The binder, an antibody Fv, covers a patch of strands, loops and a short stretch of helix on a KEOPS complex subunit from the TACK group.

Target sequence: MEKVEVKILVKTEDPKIVDTLFKAIKPDNVNIPEEISLEFYRENNELTFAVSTEKDIETLISTLREGLDYIGLCLQVLMVNGDEENTN

Starting antibody: VH: QVQLVESGPEMRKPGESLKISCKTSGYDFENNWIAWVRQLPGKGLQWMGIIQIYLDRTRYHPSVQGHVTMSTDSSLTTAYLQWSSLKASDTGIYYCARRRPSSEYNYFLDSWGQGTLVTVSS VL: DIQLTQSPDSLAVSLGERATINCKSSQSLYSSSSKKNYLAWYQHKSGQPPKLLFFWASSRASGVSDRFSGSGSGTDFTLTIDNLQAEDVALYYCQHQDHWSGNFGQGTKLEIK

Predicted complex (target, then binder):
């Protein structure tokens, strides 16, 4: 199978959101199968989560779903804590 | 300024252990990858493997799998290459090199250490 | 595993003339999605670390003289050095790099005739 790659790009004007997401997403928190290649990095106010495979599209899709779910959870927590941080 | 500074030359006997280092500066260590490339006497450049630092994922070339260990210490922004039992055939120059993350699918080795000479002889 | 074979293994070229180094891959290095060839060229001078010359087959790295050019696609690639200078004496390597590995060609030694 030819290489299939999917990229998630999180863009924000607040660098603290990018830094918090980068630090919160760890190997133990996201299940990354060995056959999945992952590029995960921050640059400027952007976070990139990109996965690819040459073998198993189903595993790629499930890895993407887990990554998106975790990013979404982290962002929800940041929105709630953002109100508290503004009062500090 | 991006820098990769490797530890100095090493002389060892067969069967001895060795750990060499690659101290980095001038860039975001965990955001990047480190590859190791060696040159054995009379040979060309040989890929040894690569480590994705943040996720602590490593892939070794089959020729060195089980013979070397790659690791990092993010607090020291340093990568390591280690042998538990050196062979005379390990004599050569060992380079660390940075692979940047990129939006374009492949990441080439854009910054290199000066190389560590490892000599293994009786 | 992708195998890279360079030719020639060694060549001698007169100052001011053109040197040509070829690299052949066992599989196509072209990606239709990115429209790039995943092939790099490196120069390795004695006593120095390797230096990146080209990436994506033909994209010039910073600080590389315009006397050098990279070309080719798919399985066949060429590094060309025009107006050869004494400072160009080195070993030259092609490399394919994917997400986990970066196999090198066997190298080509360039000398002044």
């Amino acid at each position: 199978m030819e290489k299939v790659e999917v990229k998630i790009l999180v863009k924000t004007e607040d660098p603290k959101i990018v830094d918090t997401l980068f630090k919160a997403i760890k190997p133990d928190n996201v299940n990354i199968p060995e056959e999945i290649s992952l590029e995960f990095y921050r640059e400027n106010n952007e976070l990139t989560f990109a996965v690819s495979t040459e073998k198993d599209i189903e595993t790629l899709i499930s890895t993407l779903r887990e990554g998106l779910d975790y990013i979404g959870l982290c962002l929800q927590v940041l929105m709630v804590n953002g109100d508290e941080e503004n009062t500090n | 300024q991006v820098q990769l500074v490797e530890s100095g030359p090493e002389m060892r006997k067969p069967g001895e252990s060795l750990k060499i280092s690659c101290k980095t500066s001038g860039y975001d260590f965990e955001n990047n990858w480190i590859a190791w490339v060696r040159q054995l006497p009379g040979k060309g450049l040989q890929w040894m493997g690569i480590i994705q630092i943040y996720l602590d994922r490593t892939r070794y070339h089959p020729s060195v799998q089980g013979h070397v260990t790659m690791s990092t210490d993010s607090s020291l922004t340093t990568a390591y290459l280690q042998w538990s039992s050196l062979k005379a055939s390990d004599t050569g120059i060992y380079y660390c090199a940075r692979r940047r993350p990129s939006s374009e699918y492949n990441y080439f080795l854009d910054s290199w250490g000066q190389g560590t000479l490892v000599t293994v002889s009786s | 595993d992708i195998q890279l074979t360079q030719s020639p293994d060694s060549l001698a070229v007169s100052l001011g003339e053109r040197a040509t180094i070829n690299c052949k891959s066992s599989q196509s290095l072209y990606s239709s999605s990115s429209k790039k060839n995943y092939l790099a060229w490196y120069q390795h001078k004695s006593g120095q670390p390797p230096k990146l010359l080209f990436f994506w087959a033909s994209s010039r790295a910073s600080g590389v003289s315009d006397r050098f050019s990279g070309s080719g696609s798919g399985t066949d690639f060429t590094l060309t050095i025009d107006n050869l200078q004494a400072e160009d004496v080195a070993l030259y390597y092609c490399q394919h790099q994917d997400h986990w590995s970066g196999n090198f060609g066997q190298g080509t030694k360039l000398e002044i005739k």

Numbering runs sequentially along each chain. Initially, heavy-chain CDR-H3 and light-chain CDR-L3 meet the target strand from S37 to R42, while CDR-H2 reaches toward target F22 and the loop beyond it. All structures and effects on binding here come from computation, not experiment. Each step modifies the template, the best design so far.

## Step 1: heavy-chain 103

Swapping S to V at position 103 leaves the binder no more or less sticky in the prediction. Its backbone hydrogen bond moves from target K7 to E39. Heavy-chain E104 gains a salt bridge to target K7, but heavy-chain R99 loses its own to E39, so the changes may cancel. The template stays.

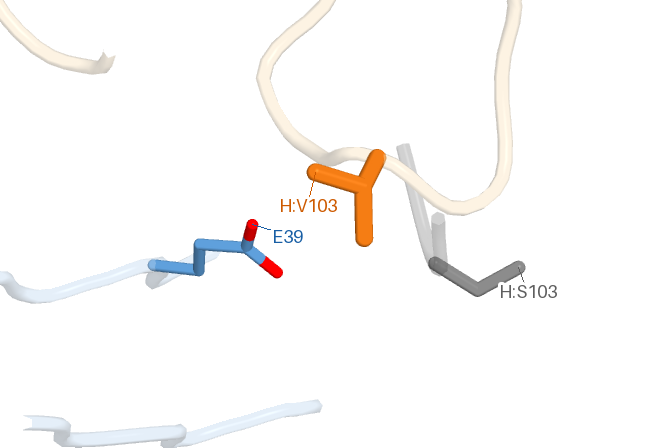
Heavy-chain S to V at 103 near target E39, with the old side chain gray, the new one orange and the target blue. Here and below, any dashes link polar atoms that lie close in one sampled model; the description keeps to bonds found in a majority of the models.

## Step 2: heavy-chain 31

N to Y at position 31 is predicted to be unfavorable for binding. The asparagine rests against target Y41 and R42 and hydrogen-bonds to the R42 backbone. The variant cannot be placed reliably, perhaps because a bulky ring does not fit there. The swap is dropped.

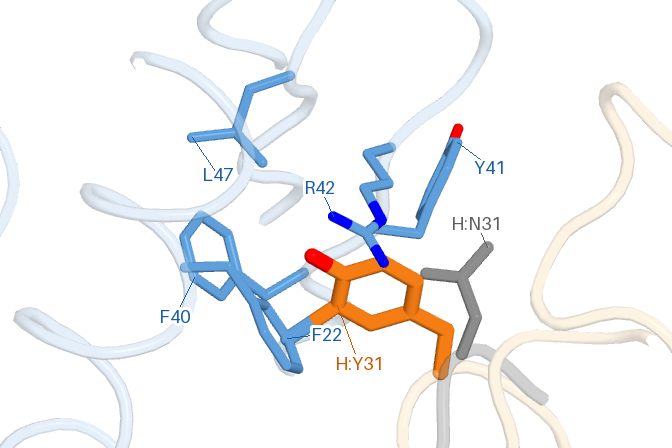
Heavy-chain N to Y at 31, with target F22, F40, Y41, R42 and L47.

## Step 3: heavy-chain 105

The Y to F change at position 105 greatly helps modelled binding. Tyrosine lies against target E5 alone, whereas phenylalanine also reaches S37, E39, A50, V51 and S52. Burying a hydroxyl without a partner is costly, so removing it plausibly lets the ring settle onto the strands. This becomes the template.

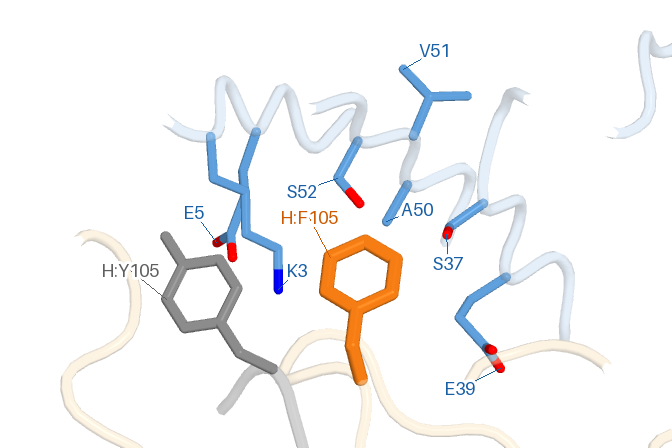
Heavy-chain Y to F at 105, with target K3, E5, S37, E39 and A50 to S52.

## Step 4: heavy-chain 102

With S to G at position 102, computed affinity declines. The backbone hydrogen bond shifts from target E39 to Y41, and heavy-chain N31 and L55 lose their packing against target R42 and F40, respectively. Glycine's flexibility may unsettle the loop. Serine stays.

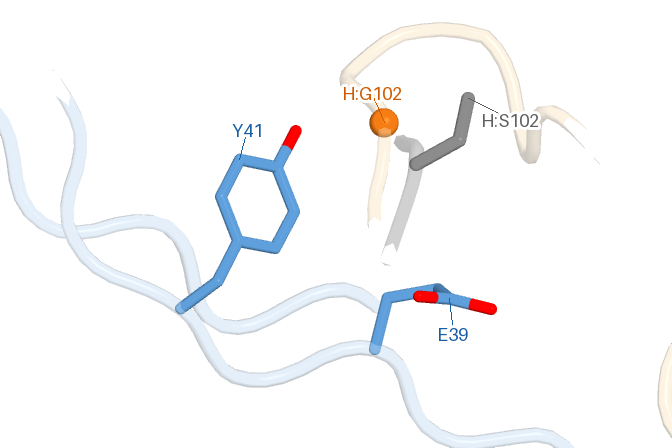
Heavy-chain S to G at 102, with target E39 and Y41.

## Step 5: heavy-chain 99, 101 and 107

The variant with R to D at position 99, P to F at 101 and Y to M at 107 loses much of its predicted affinity. In the template, the arginine pairs with target E39, the proline sits against Y41, and the tyrosine grazes S37 and E39. The variant has no trustworthy binding geometry. Repulsion between aspartate and E39, or loss of proline's rigidity, could contribute, but no swap can be blamed individually. None is kept.

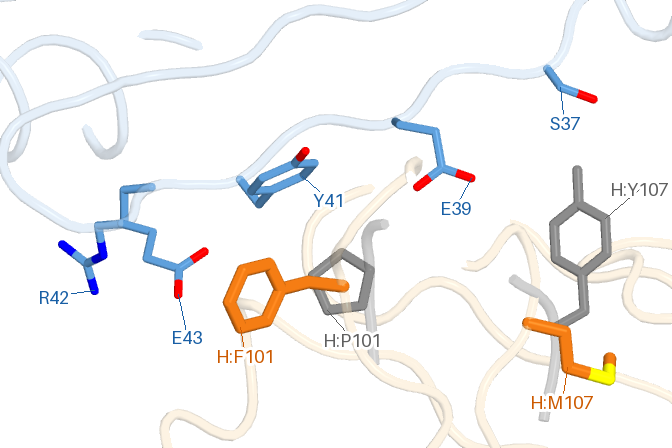
Heavy-chain P to F at 101 and Y to M at 107, with target S37, E39 and Y41 to E43.

## Step 6: heavy-chain 54 and 55

For Y to H at position 54 with L to M at 55, the modelled binding outlook is positive. Histidine keeps hydrogen bonds to the target backbone at F22 and I25, loses the one at K23, and still lies against F22 and F40. Methionine keeps target L38 and trades F40 for I25 and K26. A smaller ring beside a flexible hydrophobic chain may fit better, though their contributions cannot be separated. Both enter the template.

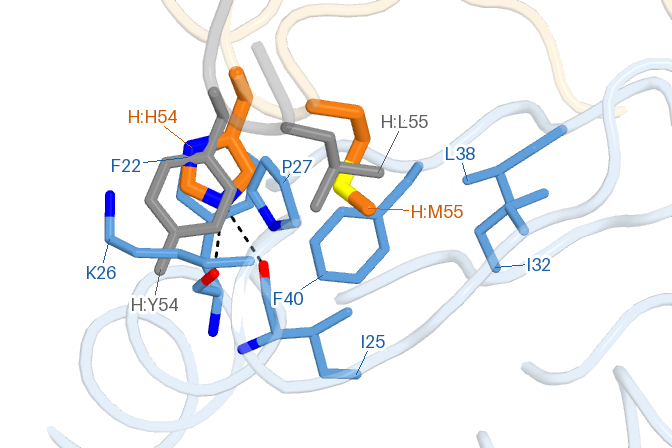
Heavy-chain Y to H at 54 and L to M at 55, with target F22, I25 to P27, I32, L38 and F40.

## Step 7: heavy-chain 103

S to Y at position 103 leaves the binder about as sticky as the template in the model. Backbone hydrogen bonds to target K7 and Y41 persist, and added packing against T48 brings no clear benefit. With valine also neutral earlier, this position seems to work mainly through its backbone. Serine stays.

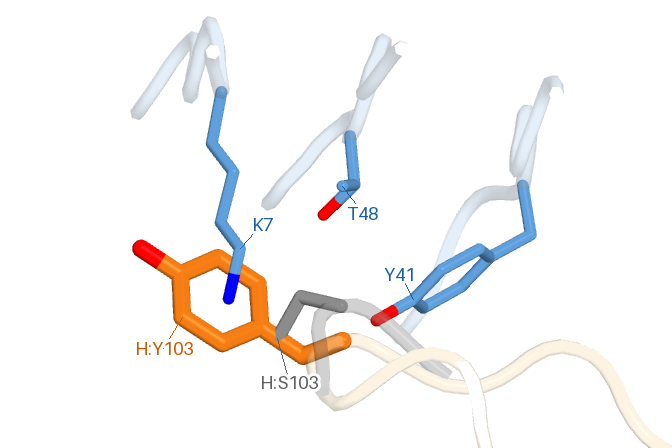
Heavy-chain S to Y at 103, with target K7, Y41 and T48.

## Step 8: light-chain 100

W to K at position 100 is predicted to be favorable for binding. Tryptophan hydrogen-bonds to the target E34 backbone, while lysine finds no lasting partner. Instead, heavy-chain R59 engages target E34, and heavy-chain E30 meets F22. The benefit may be indirect, or reflect a positive charge near the acidic loop. Lysine joins the template.

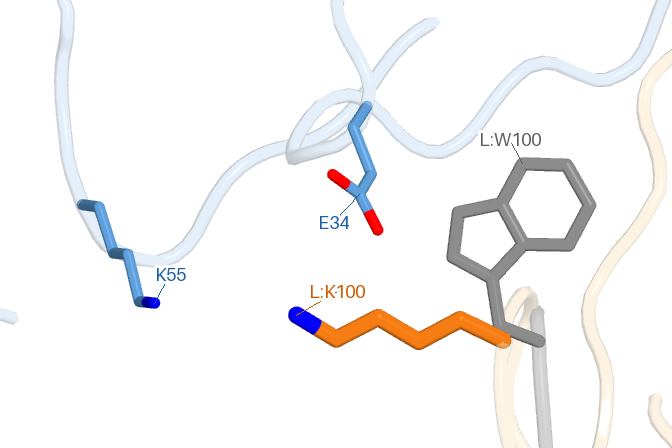
Light-chain W to K at 100, with target E34 and K55.

## Step 9: heavy-chain 30 and 104

Changing E to D at position 30 and E to S at 104 is neutral for computed binding. The shorter aspartate only brushes target F22, and serine gives up a marginal contact with K7. Neither glutamate appears essential. The template is unchanged.

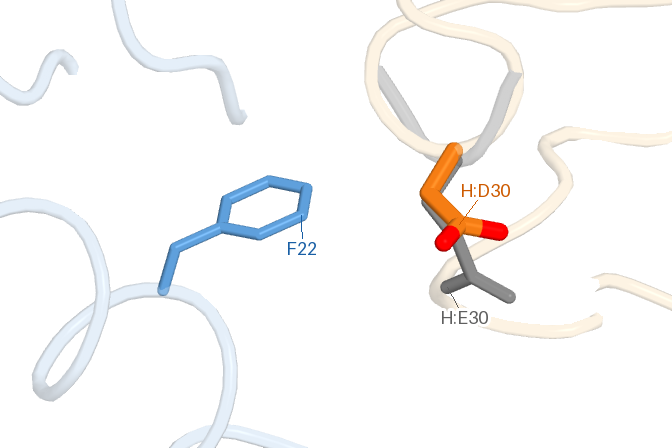
Heavy-chain E to D at 30, with target F22.

## Step 10: heavy-chain 30

With E to D at position 30 alone, predicted affinity is on par with the template. Aspartate rests against target F22 as glutamate does, suggesting that either length serves. The template stays.

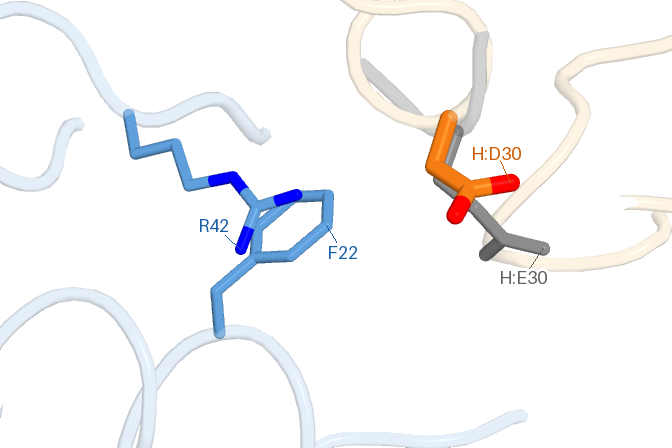
Heavy-chain E to D at 30, with target F22 and R42.

## Step 11: heavy-chain 105

The variant with F to S at position 105 loses affinity in the model. Serine holds none of the ring's contacts with target E5, S37, E39 and A50 to S52. Together with the tyrosine result, this suggests that the site wants a large, nonpolar side chain. Phenylalanine stays.

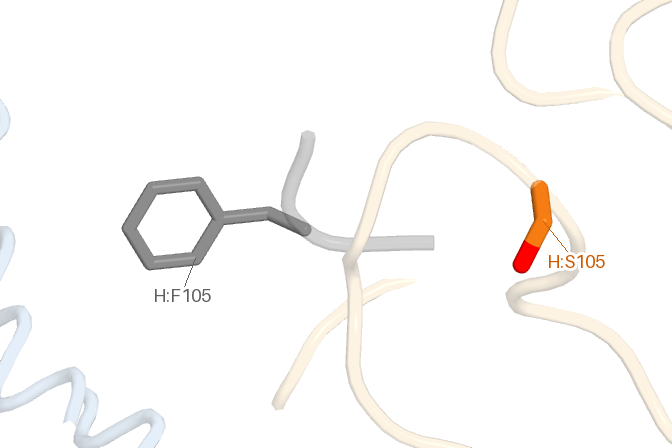
Heavy-chain F to S at 105, with no target residue close enough to draw.

## Step 12: heavy-chain 58 and light-chain 31

For heavy-chain T to K at position 58 with light-chain S to D at 31, the predicted binding outlook is neutral. Neither threonine nor lysine engages the target. The serine skims target K3 and E5, and aspartate brings a like charge near E5 without evident cost. Neither swap is kept.

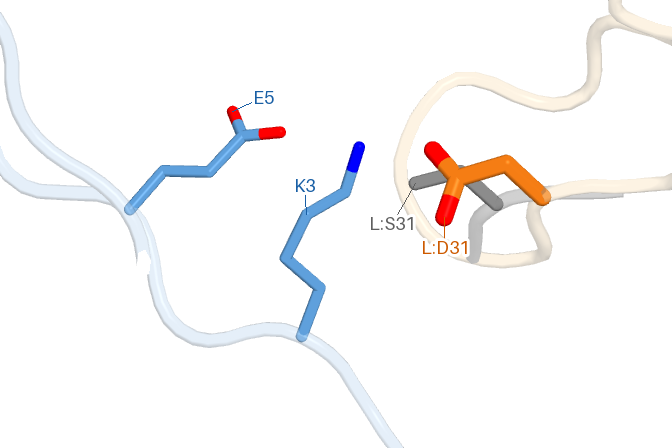
Light-chain S to D at 31, with target K3 and E5.

## Step 13: light-chain 31

S to D at position 31 alone makes the modelled binder no more or less sticky. Aspartate now forms a salt bridge with target K3 but remains close to E5, so attraction and repulsion may offset each other. The template stays.

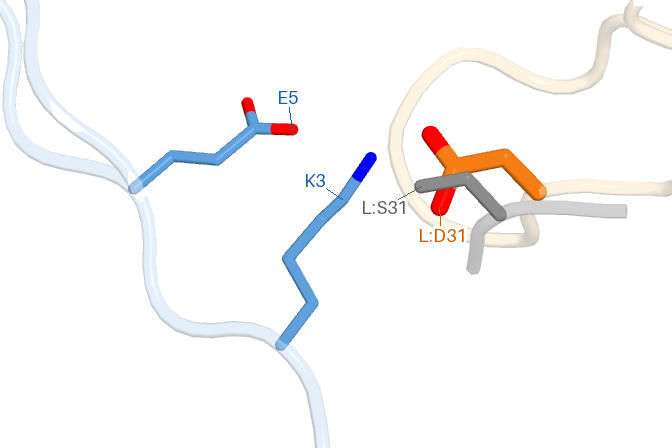
Light-chain S to D at 31, with target K3 and E5.

## Step 14: heavy-chain 30 and 104, light-chain 99

Combining heavy-chain E to D at position 30 and E to S at 104 with light-chain H to T at 99 is predicted to favor binding. The heavy-chain pair was neutral on this template in step 9, which points to threonine, at least in this combination. Histidine hydrogen-bonds to the target E34 backbone and leans on S37, whereas threonine both packs against and hydrogen-bonds to S37. Its smaller size may help its neighbors settle: heavy-chain R57 and F105 reach target L38, and light-chain K100 bonds to the E35 backbone. All three swaps enter the template.

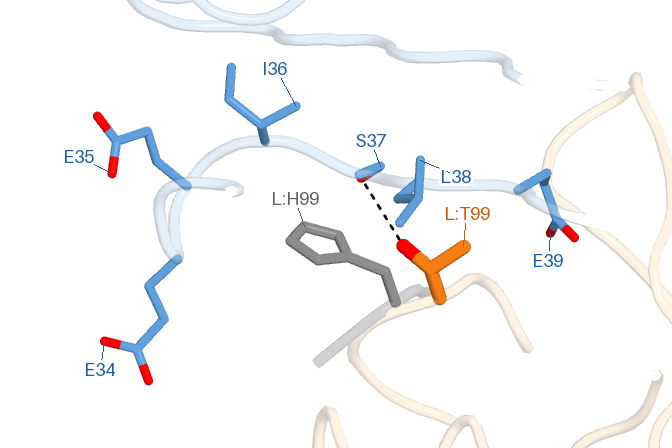
Light-chain H to T at 99, with target E34 to E39.

## Step 15: heavy-chain 33

The W to R change at position 33 hurts modelled binding. Tryptophan is only loosely in touch with target L38 and E39, while arginine forms a salt bridge with E39 and a hydrogen bond to the F40 backbone. These contacts do not explain the decline. Tryptophan may support the surrounding loops, or arginine may crowd the positive charge of heavy-chain R99. The swap is dropped.

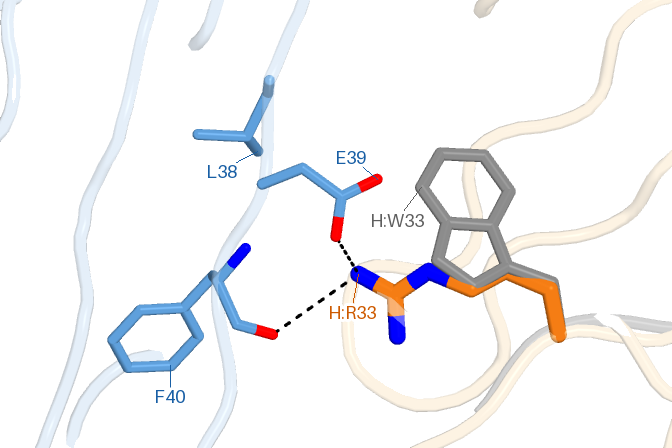
Heavy-chain W to R at 33, with target L38, E39 and F40.

## What the target wants

The best design comes from step 14 and is predicted to bind far better than the start, with a confidently modelled interface.

Its sequence: VH: QVQLVESGPEMRKPGESLKISCKTSGYDFDNNWIAWVRQLPGKGLQWMGIIQIHMDRTRYHPSVQGHVTMSTDSSLTTAYLQWSSLKASDTGIYYCARRRPSSSFNYFLDSWGQGTLVTVSS VL: DIQLTQSPDSLAVSLGERATINCKSSQSLYSSSSKKNYLAWYQHKSGQPPKLLFFWASSRASGVSDRFSGSGSGTDFTLTIDNLQAEDVALYYCQHQDTKSGNFGQGTKLEIK

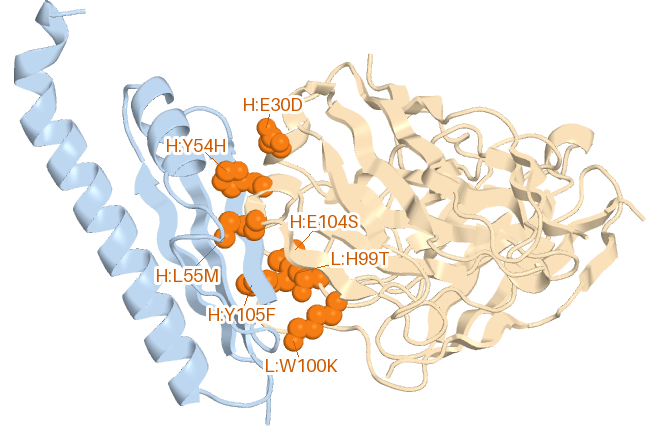
The whole final complex, with the target pale blue, the binder pale orange and side chains that differ from the start as orange spheres.

The predictions favor a large nonpolar ring at heavy-chain 105, covering target E5, S37 to E39 and A50 to S52. Near target F22, K26, L38 and F40, they favor heavy-chain H54 and M55 as a pair. On the light chain, they favor small, polar T99 against target S37, and K100 beside the acidic loop.

The modelled interface also rests on salt bridges from heavy-chain D28 and R99 to target R42 and E39. Heavy-chain N31 and P101 lie against target Y41, heavy-chain R57 and R59 hold the target backbone between P33 and I36, and heavy-chain 102 and 103 contribute backbone hydrogen bonds.

Heavy-chain 30, 58, 103 and 104 and light-chain 31 appear to tolerate the swaps tried. On the heavy chain, the predictions argue against tyrosine or serine at 105, glycine at 102, tyrosine at 31, arginine at 33, and the combined replacement of R99, P101 and Y107. Throughout, they favor a close fit more consistently than an added salt bridge.